The starting design, an antibody Fv, sat with both chains against its target, a DUF6968 domain-containing protein from Gammaproteobacteria. All structures and binding outcomes here were computed, not measured.

Target: MMPKIEEVRDIIATRELVYISSSGEREKATIEIGKPYQIENEAYVCPYRVGSLSYEHIYGSVGIDSFQALELSLKTMEAELIYWVRKKGGSFEFLGEPGTGLEKNA

Starting design: VH: EVQLLESGGGLVQPGGSLRLSCAASGFRYRFFPMAWVRQAPGKGLEWVSRIISVFNNIHYADSVKGRFTISRDNSKNTLYLQMNSLRAEDTAVYYCAGTDWYPPNFVGGGLDLYSDHWGQGTLVTVSS VL: DIQMTQSPSSLSASVGDRVTITCRASQSADDFLAWYQQKPGKAPKLLIYKEALLHTGVPSRFSGSGSGTEFSLTISGLQPDDFATYYCQQTNSDPWTFGQGTKVEIK

In silico complex, binder last:
Amino acid sequence: MMPKIEEVRDIIATRELVYISSSGEREKATIEIGKPYQIENEAYVCPYRVGSLSYEHIYGSVGIDSFQALELSLKTMEAELIYWVRKKGGSFEFLGEPGTGLEKNA
Amino acid sequence: EVQLLESGGGLVQPGGSLRLSCAASGFRYRFFPMAWVRQAPGKGLEWVSRIISVFNNIHYADSVKGRFTISRDNSKNTLYLQMNSLRAEDTAVYYCAGTDWYPPNFVGGGLDLYSDHWGQGTLVTVSS
Amino acid sequence: DIQMTQSPSSLSASVGDRVTITCRASQSADDFLAWYQQKPGKAPKLLIYKEALLHTGVPSRFSGSGSGTEFSLTISGLQPDDFATYYCQQTNSDPWTFGQGTKVEIK
Repeated sequence: MMPKIEEVRDIIATRELVYISSSGEREKATIEIGKPYQIENEAYVCPYRVGSLSYEHIYGSVGIDSFQALELSLKTMEAELIYWVRKKGGSFEFLGEPGTGLEKNA
Repeated sequence: EVQLLESGGGLVQPGGSLRLSCAASGFRYRFFPMAWVRQAPGKGLEWVSRIISVFNNIHYADSVKGRFTISRDNSKNTLYLQMNSLRAEDTAVYYCAGTDWYPPNFVGGGLDLYSDHWGQGTLVTVSS
Repeated sequence: DIQMTQSPSSLSASVGDRVTITCRASQSADDFLAWYQQKPGKAPKLLIYKEALLHTGVPSRFSGSGSGTEFSLTISGLQPDDFATYYCQQTNSDPWTFGQGTKVEIK
């Protein structure tokens, strides 16, 4: 089992969202991707964070190289935001429009 | 295109051995989780074993523990299942299954694993 | 081990019907539950992962819900292609157990 990632250190990209709770309260939400780094067996981890003051997941995707690890973290972040809404209710806005801007399968 | 191709099934007597192979192609992720799932004729799916080779993390169903060994040859991108001390109840179609992405929850919680790629299956018949 | 119990074991339905299949875990599977569709002589096909997330290419008439110990798969507006056997699988803890299956047959 991999050790828990406690923080995203070398941030390479971010996006700010607005999380709107089921009661209509608005709070800032952030998604962050860090620089992929090498681990045992020459695999790579791309750390990422989705969160706000009231919600936080910090994980990483593992890939055969740094490009794959990054690609997987981008796919996984979309799923994590959907999961956030699934568990906590509410919705996201990006730049005043509904959604997160991460919808890739259209 | 991702493809999984099982081989090595056949007829074997109780107490015998077989080795199943699963050749993987088109996967971008040589270290991704893979599993064996079996289905006895007319029955449901039964998870047999899985390997997460990046972490050398292997697990078996209790019904096969001590008799079956899962392994993976990364240079050949091939998954194996060595089946020893076979019993009649091991008769089934054996599927190789895997995913082309690494689930994020692996690092800090439960596993968000699913099998979005499956082979055609190989039949193992254990009969006297 | 987490035992998964599906109900019903079979059902008959017509095209256009709404059907619901349930899956109960003997202890919490948290949100680590998947649903598969299998047709005779074919390998299973992933429909839903993480209890409610649709796998790529799966029609929106499929939906999943639940958490912890009780989960459901709903098909709204059943189509001819949907007559199959459905399995849930938990991956919260090893062994990654399947439910026994639910066969959906044409009425």

Numbering is sequential along each chain, and residues not marked heavy or light are the target's. Heavy Y29, W101 and P104 lay along a target helix, between Q68 and T76, while heavy F55 and Y102 met target V62 on a neighbouring strand. Farther along the helix, light K50 formed a salt bridge with E80, light D31 hydrogen-bonded to Y83, and light L53 rested on I82.

Round 1 paired heavy N105L with light Y49L, and the result was expected to be a weaker binder. Heavy N105 had only grazed Y59 and E80, and light Y49, in the framework, A79. The variant could not be placed reliably, and such faint contacts did not explain the loss.

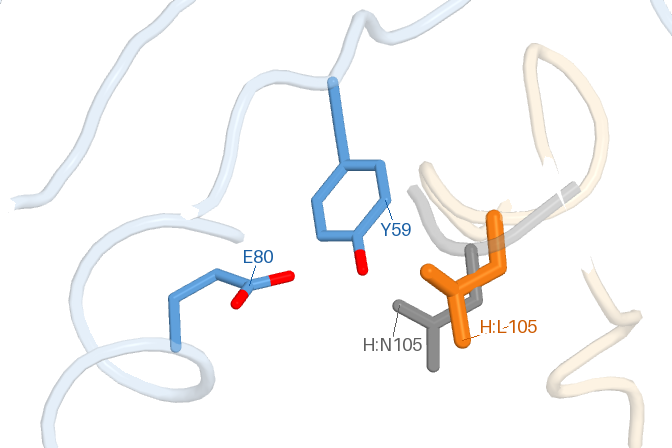
Heavy N105L near target Y59 and E80, with the old side chain gray, the new one orange and target residues blue. Only one of the repeated predictions is pictured each time, with dashes for its possible hydrogen bonds; the text follows the consensus of the predictions, so the two can differ.

Round 2, heavy R28D/Y29N/F106K, also gave a weaker predicted binder, with no dependable pose. Only heavy Y29, in CDR-H1, had packed firmly, against Q68 and L72, so losing its ring was one plausible cause.

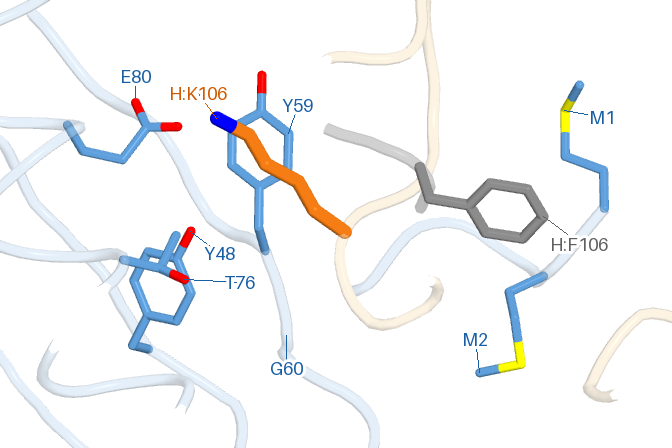
Heavy F106K, overlaid on the earlier pose, with target residues including M1, M2 and Y59.

With heavy Y29F/G108V, round 3 was expected to yield a weaker binder. Phenylalanine preserved the ring that had met Q68 and L72, though not its hydroxyl, while valine may have restricted CDR-H3 near Y59. The pose was too uncertain to tell which mattered.

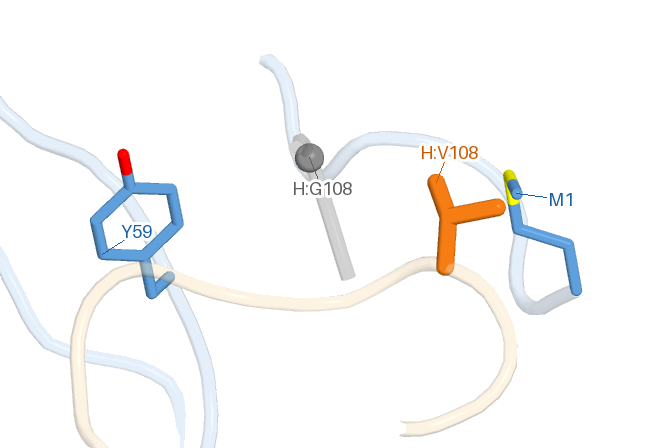
Heavy G108V, overlaid on the earlier pose, near target M1 and Y59.

Light D31N/K50D, in round 4, was predicted to make a weaker binder. Both original residues had touched Y83, and aspartate put a negative charge where lysine had paired with E80. Repulsion seemed likely, although no reliable pose confirmed it.

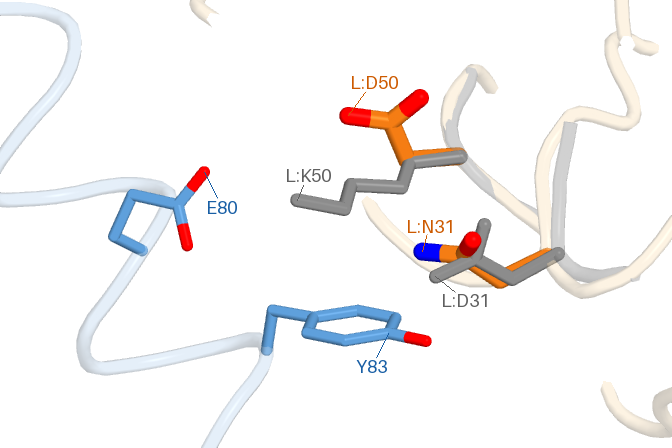
Light D31N/K50D, overlaid on the earlier pose, beside target E80 and Y83.

Round 5 introduced light A52V/T56K, which was expected to be a far stronger binder and became the baseline. In CDR-L2, alanine had scarcely reached R86; valine packed against Y83 and R86, with a backbone hydrogen bond to the latter. Light position 56 made no steady contact before or after, so better filling against the helix was the likelier explanation, though the replacements were not tested separately.

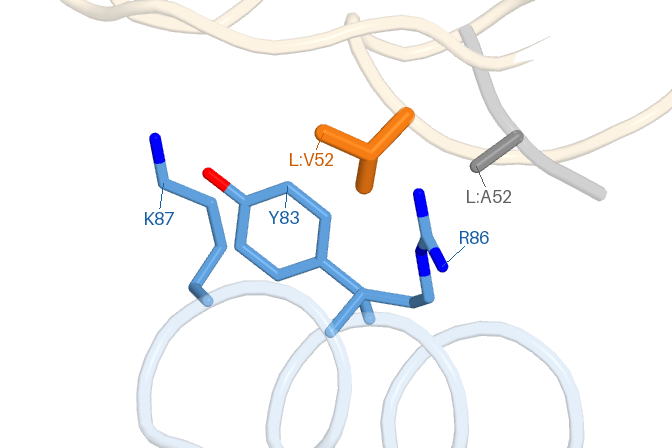
Light A52V with target Y83, R86 and K87.

Round 6 combined heavy F31W with light D31Q/V52I for a predicted binder of about equal strength, and the baseline stayed. Tryptophan extended beyond I64 to V62, G63 and L72 and hydrogen-bonded to Q68, while light Q31 moved its hydrogen bond from Y83 to H57. However, light I52 lacked the bond to R86 and light L53 left I82, so gains and losses may have cancelled.

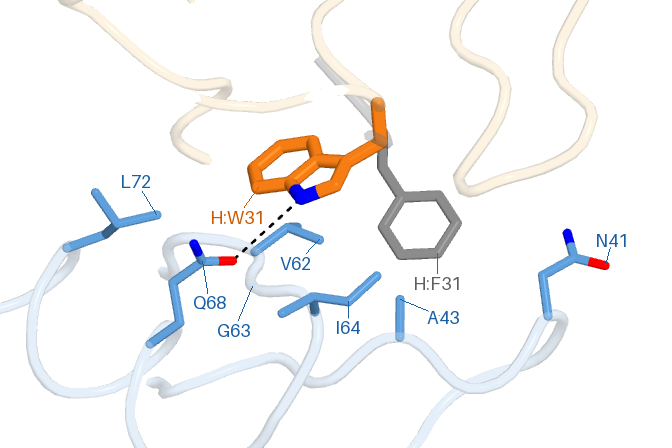
Heavy F31W among target V62, G63, I64, Q68 and L72.

A far weaker binder was expected from round 7, light E51R/V52L/L53K. The new contacts could not be established, but the old ones suggested why: light E51 had formed a salt bridge with K87, and light L53 had covered I82 and Y83. Positive charges probably suited neither that hydrophobic patch nor nearby R86 and K87.

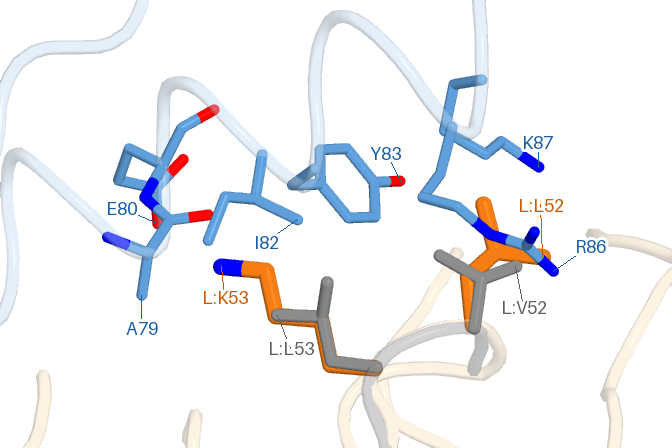
Light V52L/L53K, overlaid on the earlier pose, with target I82, Y83, R86 and K87.

Round 8, heavy G109N with light L53R, likewise produced a far weaker predicted binder whose placement was unclear. Heavy G109 had merely brushed M1. Trading the leucine on I82 and Y83 for a charge was again suspect, though losing a flexible glycine could have contributed.

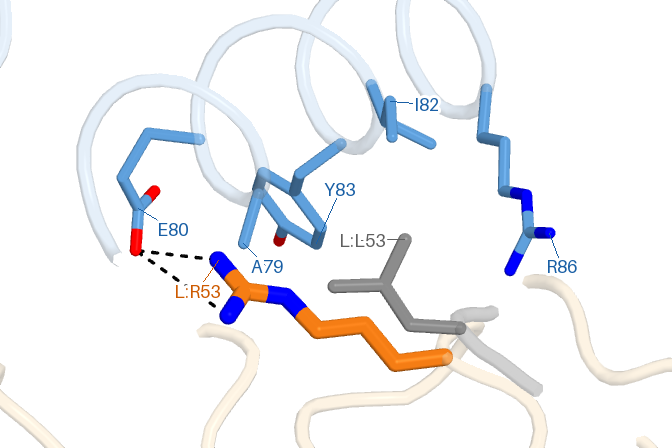
Light L53R near target A79, I82, Y83 and R86.

In round 9, heavy Y29L/S53R/P103D was expected to be a weaker binder. The pose shifted, and none of the new residues held a steady contact. Heavy Y29's packing on Q68 and L72 disappeared, as did heavy P103's on S61 and T76, where aspartate may have been costly to bury.

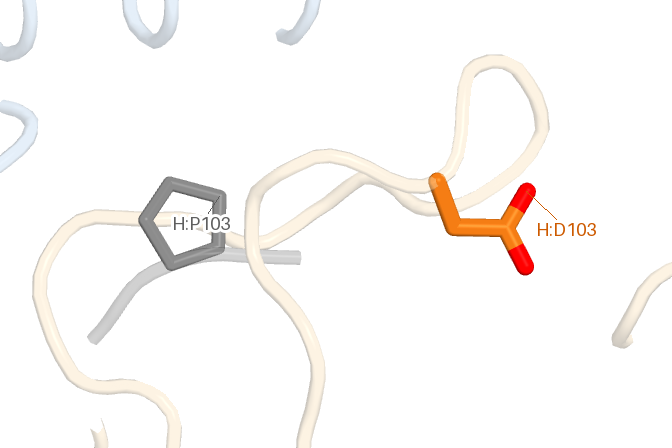
Heavy P103D, with the old binder overlaid on the new pose and no target residue close enough to draw.

Round 10 brought heavy Y102L/P104I, predicted to be a stronger binder and carried forward. These CDR-H3 positions had been only loosely engaged in the baseline. Now heavy L102 packed on V62 and heavy I104 on G60 and V62, with backbone-to-backbone hydrogen bonds to V62 and G60 respectively. Proline lacks an amide hydrogen, so replacing it may have helped the loop pair with the target strand.

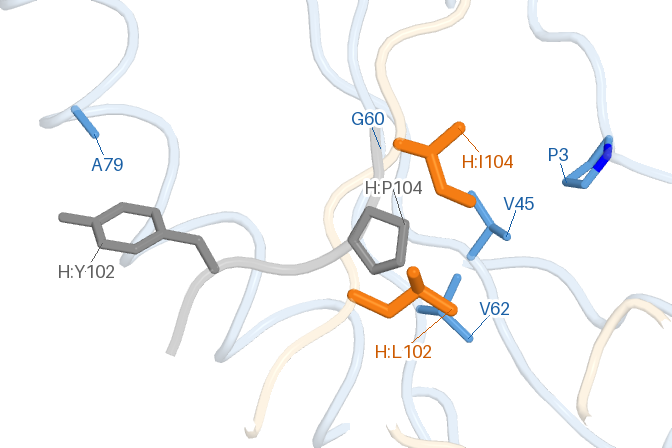
Heavy Y102L/P104I with target P3, V45, G60, V62 and A79.

Heavy R28Y/P103V/F106E followed in round 11; it was expected to be a stronger binder and became the baseline. Heavy Y28 remained peripheral, but heavy V103 packed on Y59 and T76, where proline had just skimmed G60. Heavy E106 exchanged phenylalanine's contact with I5 for hydrogen bonds to H57 and the I58 backbone, and heavy N105 paired with the backbone of I5. Together, the replacements appeared to extend the strand pairing, a geometry that valine favors.

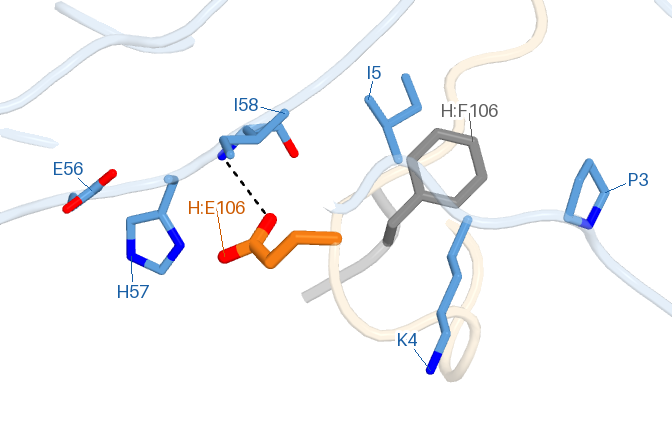
Heavy F106E near target I5, H57 and I58.

Round 12 joined heavy F31I/D112Y to light N92K, giving a stronger predicted binder that was also kept. Heavy D112 had held a negative charge near E80; tyrosine instead hydrogen-bonded to E80 and packed against it and T76. Heavy I31 retained I64 and added A43, V62 and G63, while light position 92 stayed out of steady contact. Relieved repulsion and broader packing could both have helped, despite heavy E106 losing its bond to H57.

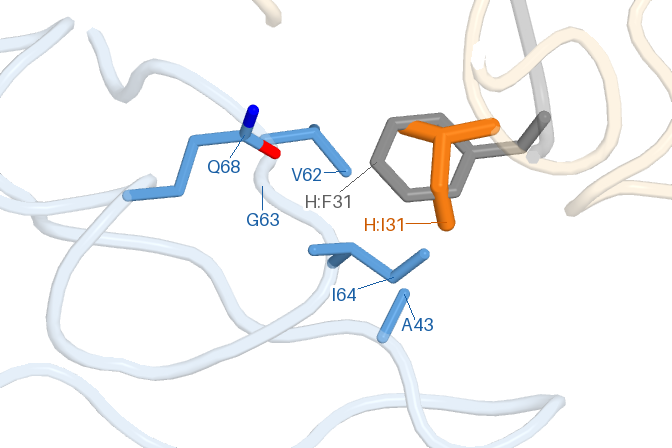
Heavy F31I among target A43, V62, G63, I64 and Q68.

Round 13, heavy V54F with light L53A, was expected to give a weaker binder. In CDR-H2, phenylalanine kept the backbone hydrogen bond to N41 and added packing on A43 and I64, but heavy R30 lost its own bond to N41. Alanine gave up the leucine's contacts with A79, I82 and Y83, probably the greater cost.

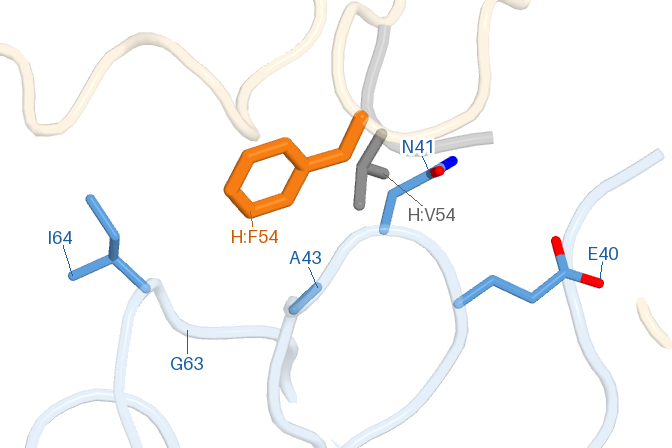
Heavy V54F beside target N41, A43 and I64.

For round 14, heavy F32D/N105R with light Y49S, the prediction was again a weaker binder. Aspartate lost the ring's packing on Q68 and L72, arginine kept Y59 but not the backbone pairing with I5, and serine dropped a marginal contact with A79. Heavy Y29 moved onto Q68 and L72, apparently without compensating.

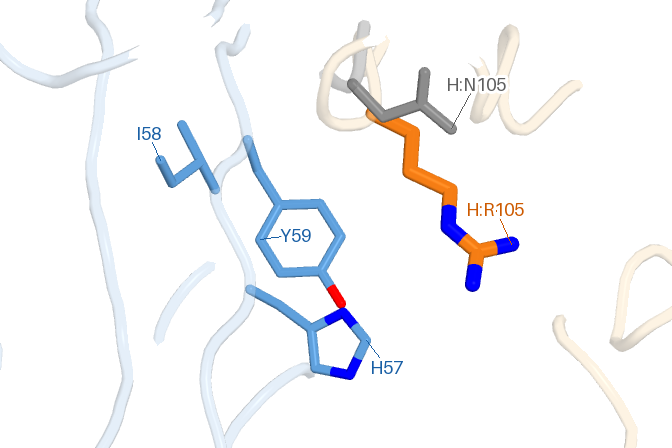
Heavy N105R near target H57, I58 and Y59.

In round 15, heavy F55R/E106Y was expected to be a far weaker binder. Heavy F55 had nestled against M2, P3, I39 and E40, whereas arginine hardly reached M1. Heavy Y106 paired with I5 instead of I58, and heavy N105 lost its bond to I5. Lost packing and rearranged backbone pairing were both plausible causes.

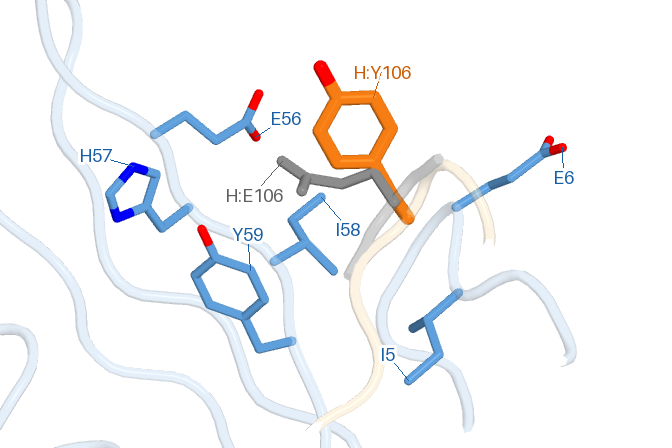
Heavy E106Y with target I5, H57, I58 and Y59.

The best design was therefore that of round 12, expected to be a far stronger binder than the start. It carried heavy R28Y/F31I/Y102L/P103V/P104I/F106E/D112Y and light A52V/T56K/N92K, and its interface was modelled with confidence.

Final design: VH: EVQLLESGGGLVQPGGSLRLSCAASGFYYRIFPMAWVRQAPGKGLEWVSRIISVFNNIHYADSVKGRFTISRDNSKNTLYLQMNSLRAEDTAVYYCAGTDWLVINEVGGGLYLYSDHWGQGTLVTVSS VL: DIQMTQSPSSLSASVGDRVTITCRASQSADDFLAWYQQKPGKAPKLLIYKEVLLHKGVPSRFSGSGSGTEFSLTISGLQPDDFATYYCQQTKSDPWTFGQGTKVEIK

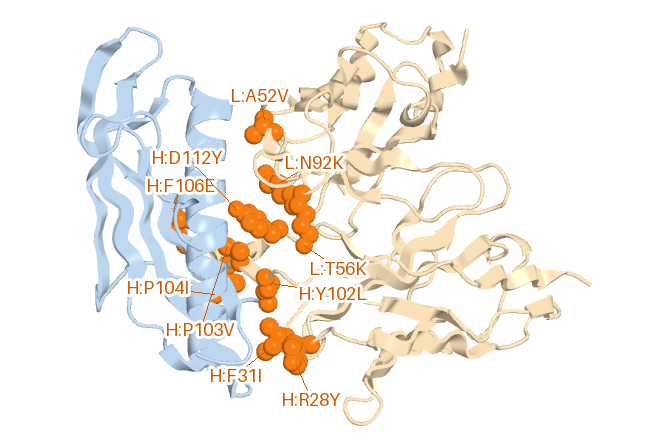
The final complex, with the target pale blue, the binder pale orange and side chains that differ from the start as orange spheres.

Against this target, the predictions favored a CDR-H3 that paired its backbone with I58, G60 and V62, with branched hydrophobic residues at heavy 102 to 104, followed by asparagine and glutamate. Around it, they favored isoleucine at heavy 31, an aromatic ring at heavy 55 against M2, P3 and I39, and aromatics at heavy 32, 101 and 112 along the helix. On the light chain, the preferred pattern was aliphatic side chains at 52 and 53 around Y83, flanked by complementary charges: light K50 for target E80 and light E51 for target K87. Because replacements always came in groups, these individual preferences remained inferences. The changes to avoid, by the same predictions, were shrinking or charging light L53, putting charges in place of heavy F32 or F55, and setting like charges against target E80 or K87.